The target is a HigA2-like helix-turn-helix domain-containing protein from Azospirillum.

Target sequence: MSKADVQGFFEEVGLADAEELAVKTQAVLVVSKGLHDQGLSQAEFGRRIGWKQPVVSSLVRGELDLFSWNRINQALKPFGKQIRIHYELADCDATEA

Starting nanobody, numbered sequentially along the chain, as is the target: QVQLVESGGGLVQAGDSLRLSCAASGLTINIFVMGWFRQAPGREREFVASILGNGRKQYGTDSVKGRFAISRDNAKNTMYLQMNSLKPEDTAVYYCAAVVLGIGFELGIYWGQGTQVTVSS

All structures and binding changes described here are computational predictions, not experimental observations.

## Variant 1: A98M

Binder A98, in CDR3, only grazes target F9. If A98M is introduced, the predicted verdict for binding is no change. The methionine makes no steady target contact, so its extra length appears to go unused. The starting design remains the current lead.

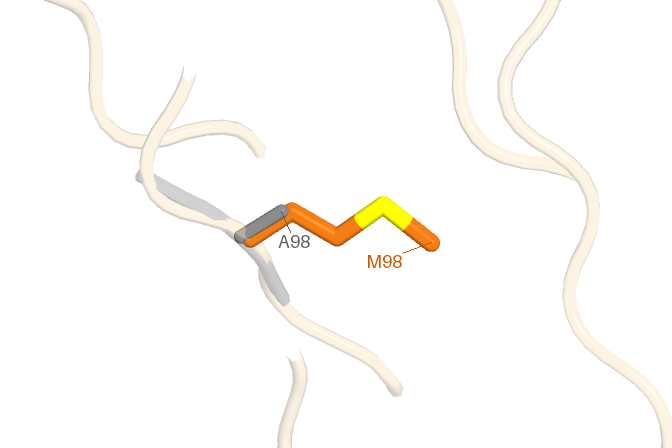
A98M, with the old side chain in gray and the new one in orange; target residues, blue in these close-ups, are too distant to be drawn here. Throughout, dashed lines are the polar contacts of just the one model drawn; the discussion ignores those that don't recur across predictions.

## Variant 2: A98L

The same alanine, at the fringe of target F9, becomes leucine. With this replacement, binding is likely to be poorer, and the variant is dropped. Leucine also finds no steady partner, although binder L107 gains contact with target V6. The contacts do not explain why leucine fares worse than methionine.

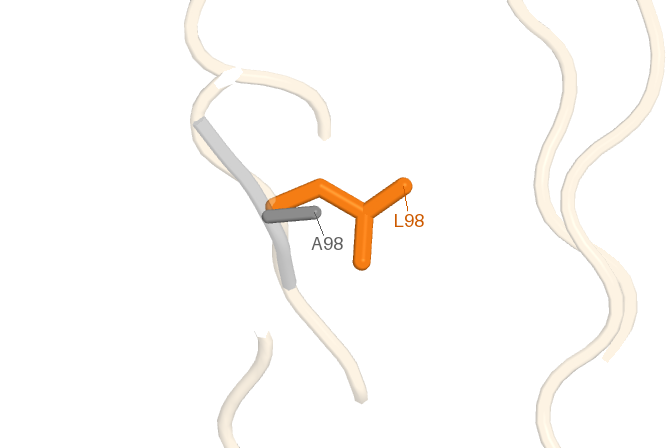
A98L, with no target residue close enough to be drawn.

## Variant 3: L107F

Binder L107, in CDR3, rests against target M1, T25 and L29. The L107F variant's predicted binding is on par with that of the current lead. The ring keeps these contacts and also reaches target V6 and Q26. This largely nonpolar patch seems to accept a bigger hydrophobic group without rewarding it, and leucine stays.

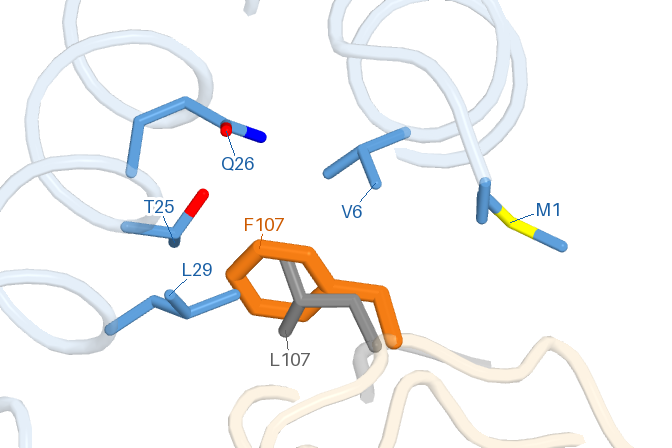
L107F with target M1, V6, T25, Q26 and L29.

## Variant 4: F32R

Binder F32, in CDR1, lies against target T25, V28 and G62. Introduced here, F32R is a predicted setback for binding. Arginine touches and hydrogen-bonds to T25 but loses V28 and G62. The new bond probably cannot make up for the ring's broad nonpolar contact, and phenylalanine is retained.

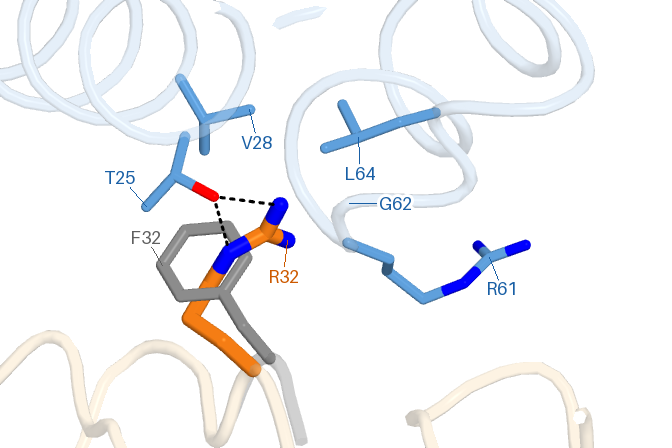
F32R with target T25, V28, R61, G62 and L64.

## Variant 5: N54D

Binder N54, in CDR2, hydrogen-bonds to target D65. If N54D is introduced, the computed verdict is no change in binding. Aspartate gives up the bond and places a negative charge near D65. That looks unfavorable, and the contacts do not explain why it is tolerated. The replacement is not adopted.

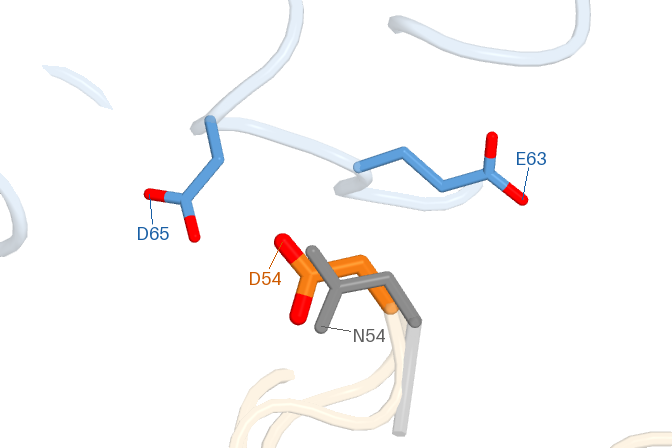
N54D with target E63 and D65.

## Variant 6: N54S

The asparagine bonded to target D65 now becomes serine. If N54S is made, binding is expected to be better. Serine keeps the hydrogen bond and adds contact with target L66. Binder L52 gains contact with target D65 and binder V99 with target V6, while binder R56 loses its salt bridge to D65.

Since the similarly sized asparagine and aspartate perform alike, the benefit may come from a shorter side chain letting the loop settle closer. This variant becomes the current lead, and N54S is carried forward.

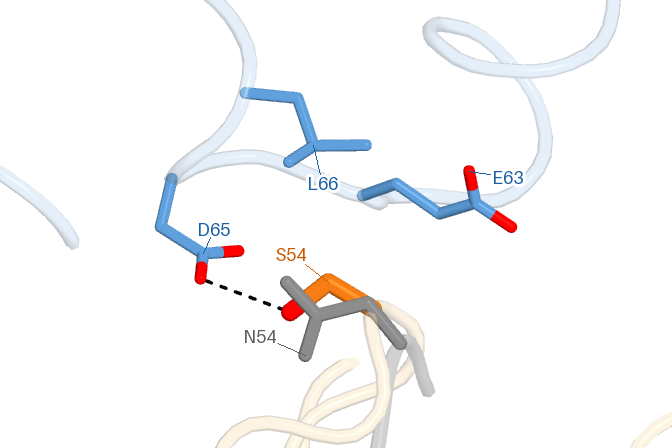
N54S with target E63, D65 and L66.

## Variant 7: L101E

Binder L101, in CDR3, leans on target L29. For the L101E variant, modelled binding is level with that of the current lead. Glutamate still touches L29 and hydrogen-bonds to target S32, while binder S54 and L107 pick up target E63 and V6, respectively. Its methylene groups may stand in for leucine, with the new bond offsetting the cost of bringing a charge into the interface. L101 stays.

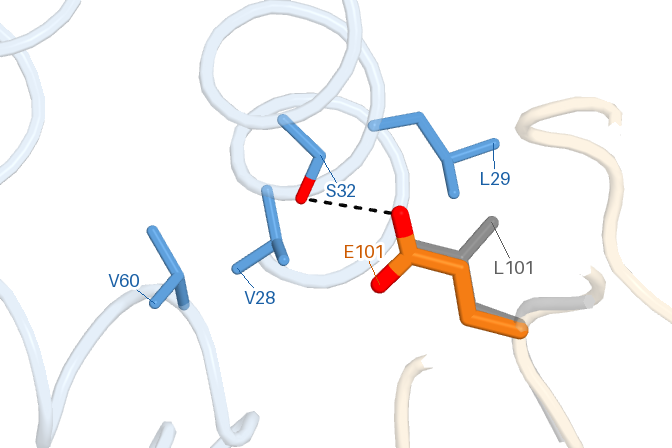
L101E with target V28, L29, S32 and V60.

## Variant 8: Q58S

Binder Q58, in CDR2, lies along target loop residues G14 and L15. Q58S is predicted to be a neutral change for binding. Serine only brushes target V13 and L15. Binder L52 loses target L15 and binder V99 loses target F10, while binder I109 gains target D5. Glutamine's contacts appear to contribute little, but with no gain from serine it is retained.

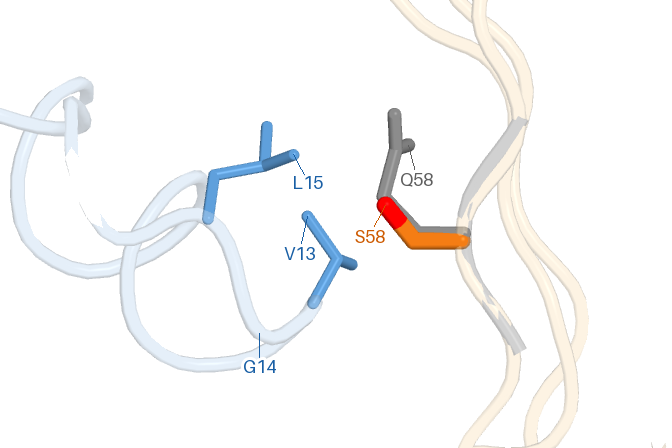
Q58S with target V13, G14 and L15.

## Variant 9: G108R

Binder G108, in CDR3, has only marginal contact with target M1. If G108R is introduced, the predicted verdict is unchanged binding. Arginine is just as marginal, suggesting that it lies mostly outside the interface. Binder L52 and S54 lose contact with target D65 and L66, respectively, at no evident cost. The current lead stands.

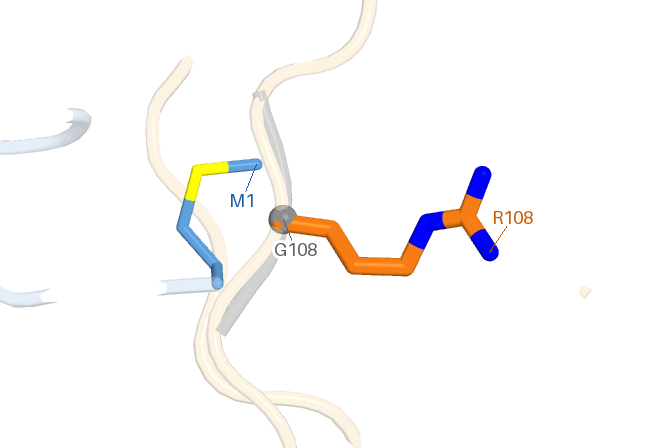
G108R with target M1.

## Variant 10: V99K

Binder V99, in CDR3, sits against V6, F9 and F10 on a target helix. If V99K is made, binding is likely to be far poorer. Lysine keeps F9 and F10 but trades V6 for target T25. Binder W111, L52 and S54 lose target F9, D65 and L66, respectively, while binder F47 gains target E12. A long, charged side chain with no acidic partner is probably costly to bury in this hydrophobic cluster. The variant is dropped.

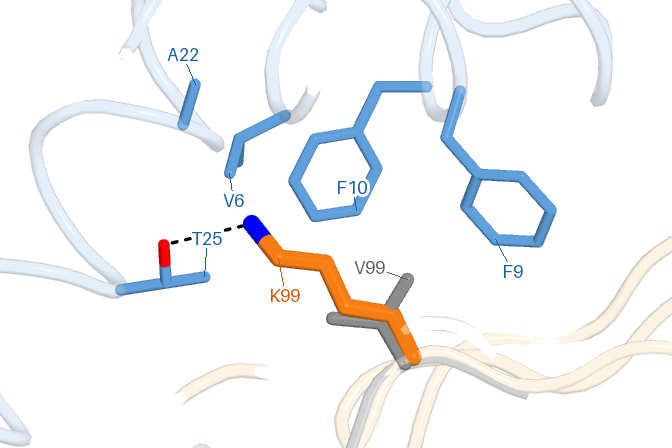
V99K with target V6, F9, F10, A22 and T25.

## Variant 11: L107H

Binder L107, whose steady partner in this comparison is target L29, becomes histidine. The predicted binding of this variant is much weaker than that of the current lead.

Histidine still meets L29, but the interface shifts. Binder F32 leaves target T25 and V28 for F10 and L21, binder F105 loses target S32, and binder I109 gains target D5. Because phenylalanine is tolerated here, the likely problem is histidine's polarity rather than its ring. Leucine is kept.

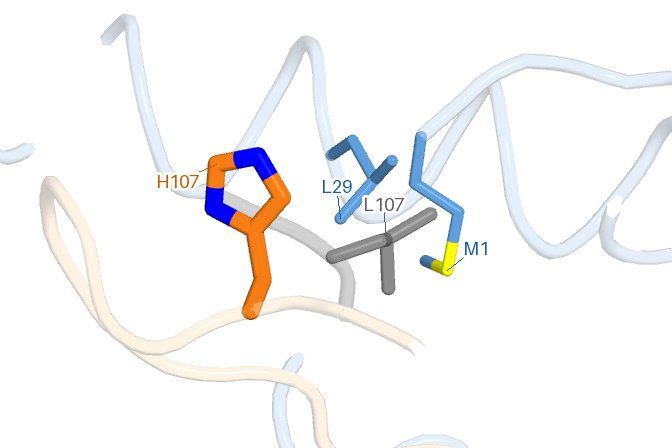
L107H with target M1 and L29, with the old binder laid onto the new pose.

## Variant 12: L101V

Binder L101, which contacts target L29, is shortened to valine. In the model, L101V is a setback for binding. Valine still touches L29, but binder V99 loses target V6. Given that glutamate is tolerated, reach or the absence of a branch near the backbone may matter more here than hydrophobicity. The current lead is unchanged.

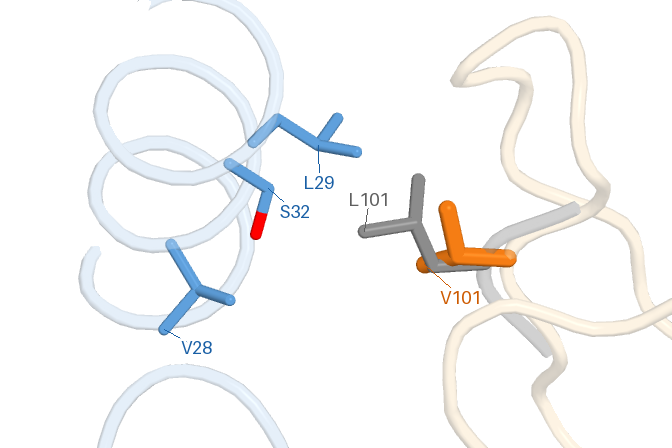
L101V with target V28, L29 and S32.

## Variant 13: E106K

Binder E106, in CDR3, has no steady partner on the target. If E106K is introduced, the computed verdict for binding is no change. Lysine finds no partner either, so the reversed charge probably faces solvent. Glutamate stays.

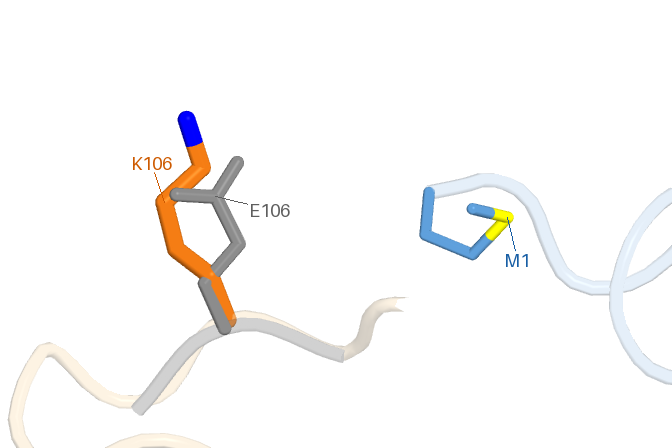
E106K with target M1.

## Variant 14: F32L

In the current lead, binder F32 covers target T25, V28, G62 and L64. If F32L is made, binding is expected to be poorer. Leucine only skims T25 and G62, although binder N30 gains a hydrogen bond to the backbone of target R61. As with arginine, losing the broad aromatic face is the likely cause, and the variant is set aside.

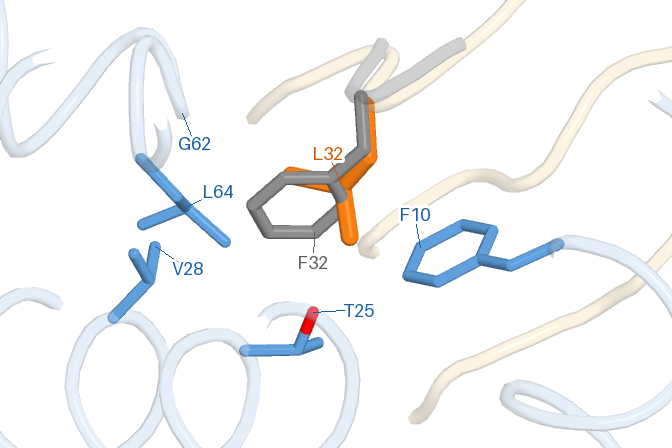
F32L with target F10, T25, V28, G62 and L64.

## Variant 15: F32I

Isoleucine now replaces the binder ring that spans target T25, V28, G62 and L64. The F32I variant's modelled binding is weaker than that of the current lead. Isoleucine touches target F10 and T25 but misses V28, G62 and L64. Hydrophobicity alone appears insufficient, as no replacement matches the ring's coverage. F32 stays.

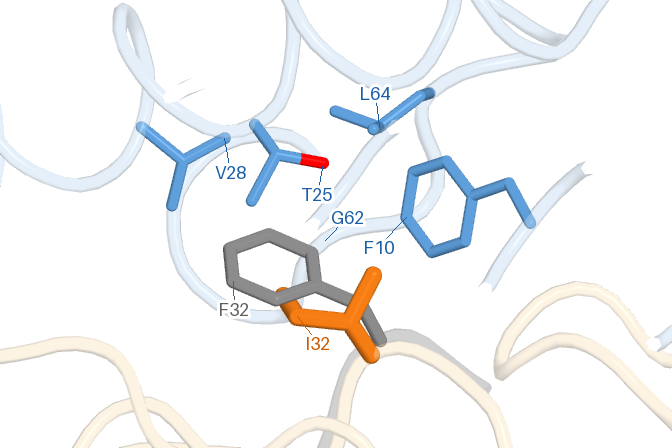
F32I with target F10, T25, V28, G62 and L64.

## Variant 16: G53A

Binder G53, in CDR2, is in slight contact with target E63. Introduced into the current lead, G53A is a predicted improvement for binding. The added methyl group rests against E63, binder S54 also contacts E63, and binder I29 gains target S32. Alanine may fill a small gap and steady the loop. This variant, carrying N54S and G53A, becomes the current lead.

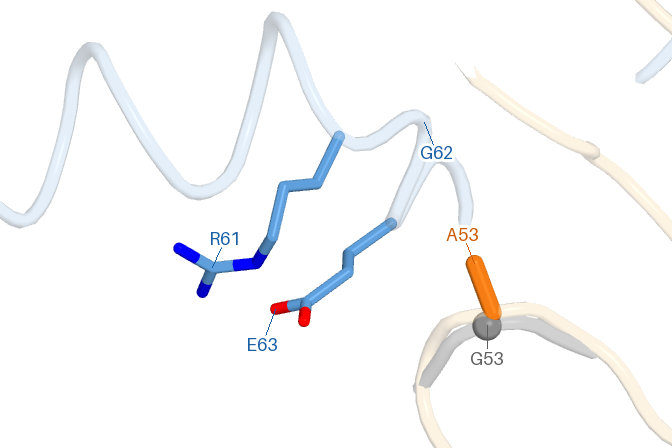
G53A with target R61, G62 and E63.

## Variant 17: V99T

Binder V99, in contact with target V6, F9 and F10, becomes threonine. If V99T is introduced, the predicted verdict is no change in binding. Threonine keeps only F10, and binder V33 loses target F9. Unlike lysine, it is uncharged and shaped like valine, which may explain why it is tolerated despite the lost contacts. Valine is retained.

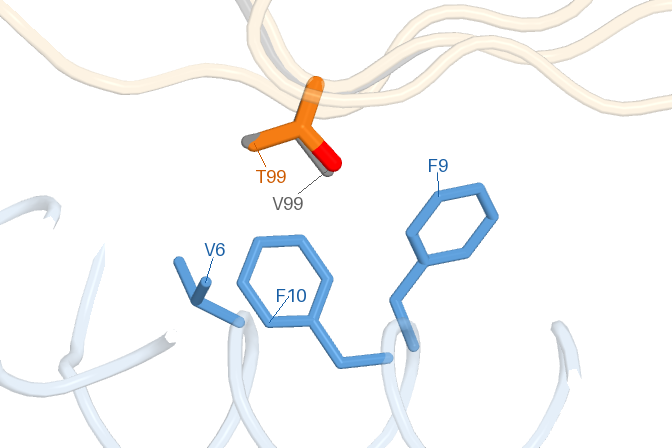
V99T with target V6, F9 and F10.

## Final design

The best design carries G53A and N54S and is predicted to bind better than the starting nanobody, with a confidently modelled interface.

Final sequence: QVQLVESGGGLVQAGDSLRLSCAASGLTINIFVMGWFRQAPGREREFVASILASGRKQYGTDSVKGRFAISRDNAKNTMYLQMNSLKPEDTAVYYCAAVVLGIGFELGIYWGQGTQVTVSS

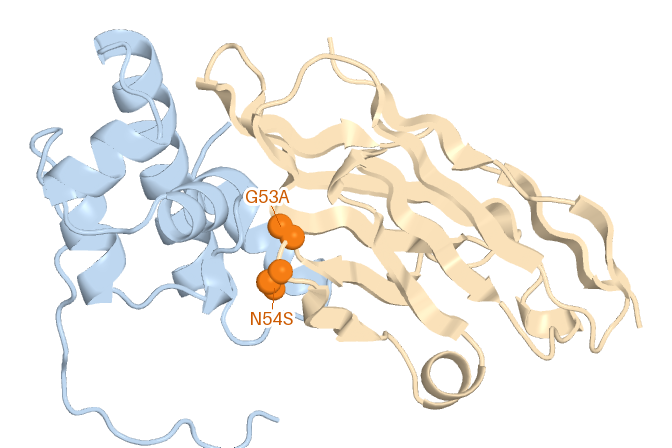
The final complex, with the target in pale blue, the binder in pale orange and the side chains that differ from the start as orange spheres.

## What the predictions favor

The modelled interface centers on nonpolar helical surfaces of the target. Target F9, F10 and V13 are collectively covered by binder V33, F37, F47, A97, V99, I109 and W111. Of these positions only 99 is varied, and the predictions favor a compact, uncharged residue there, either valine or threonine. They also favor phenylalanine at binder position 32, across target T25, V28, G62 and L64. Beside target L29, binder position 107 suits leucine or phenylalanine, and position 101 suits a side chain with the reach of leucine or glutamate.

Both predicted gains come from small residues in CDR2: alanine at 53 against target E63, and serine at 54 bonded to target D65. Untested polar contacts also remain in the final model, with binder N30 and S50 bonded to the backbone of target V60 and V13, respectively, and binder R56 paired with target D17.

The predictions argue most strongly against lysine at binder position 99 and histidine at 107. They also disfavor arginine, leucine or isoleucine at 32, valine at 101 and leucine at 98. The replacements tried at 58, 106 and 108 bring no predicted benefit, and added contacts alone, as with L107F, do not guarantee one.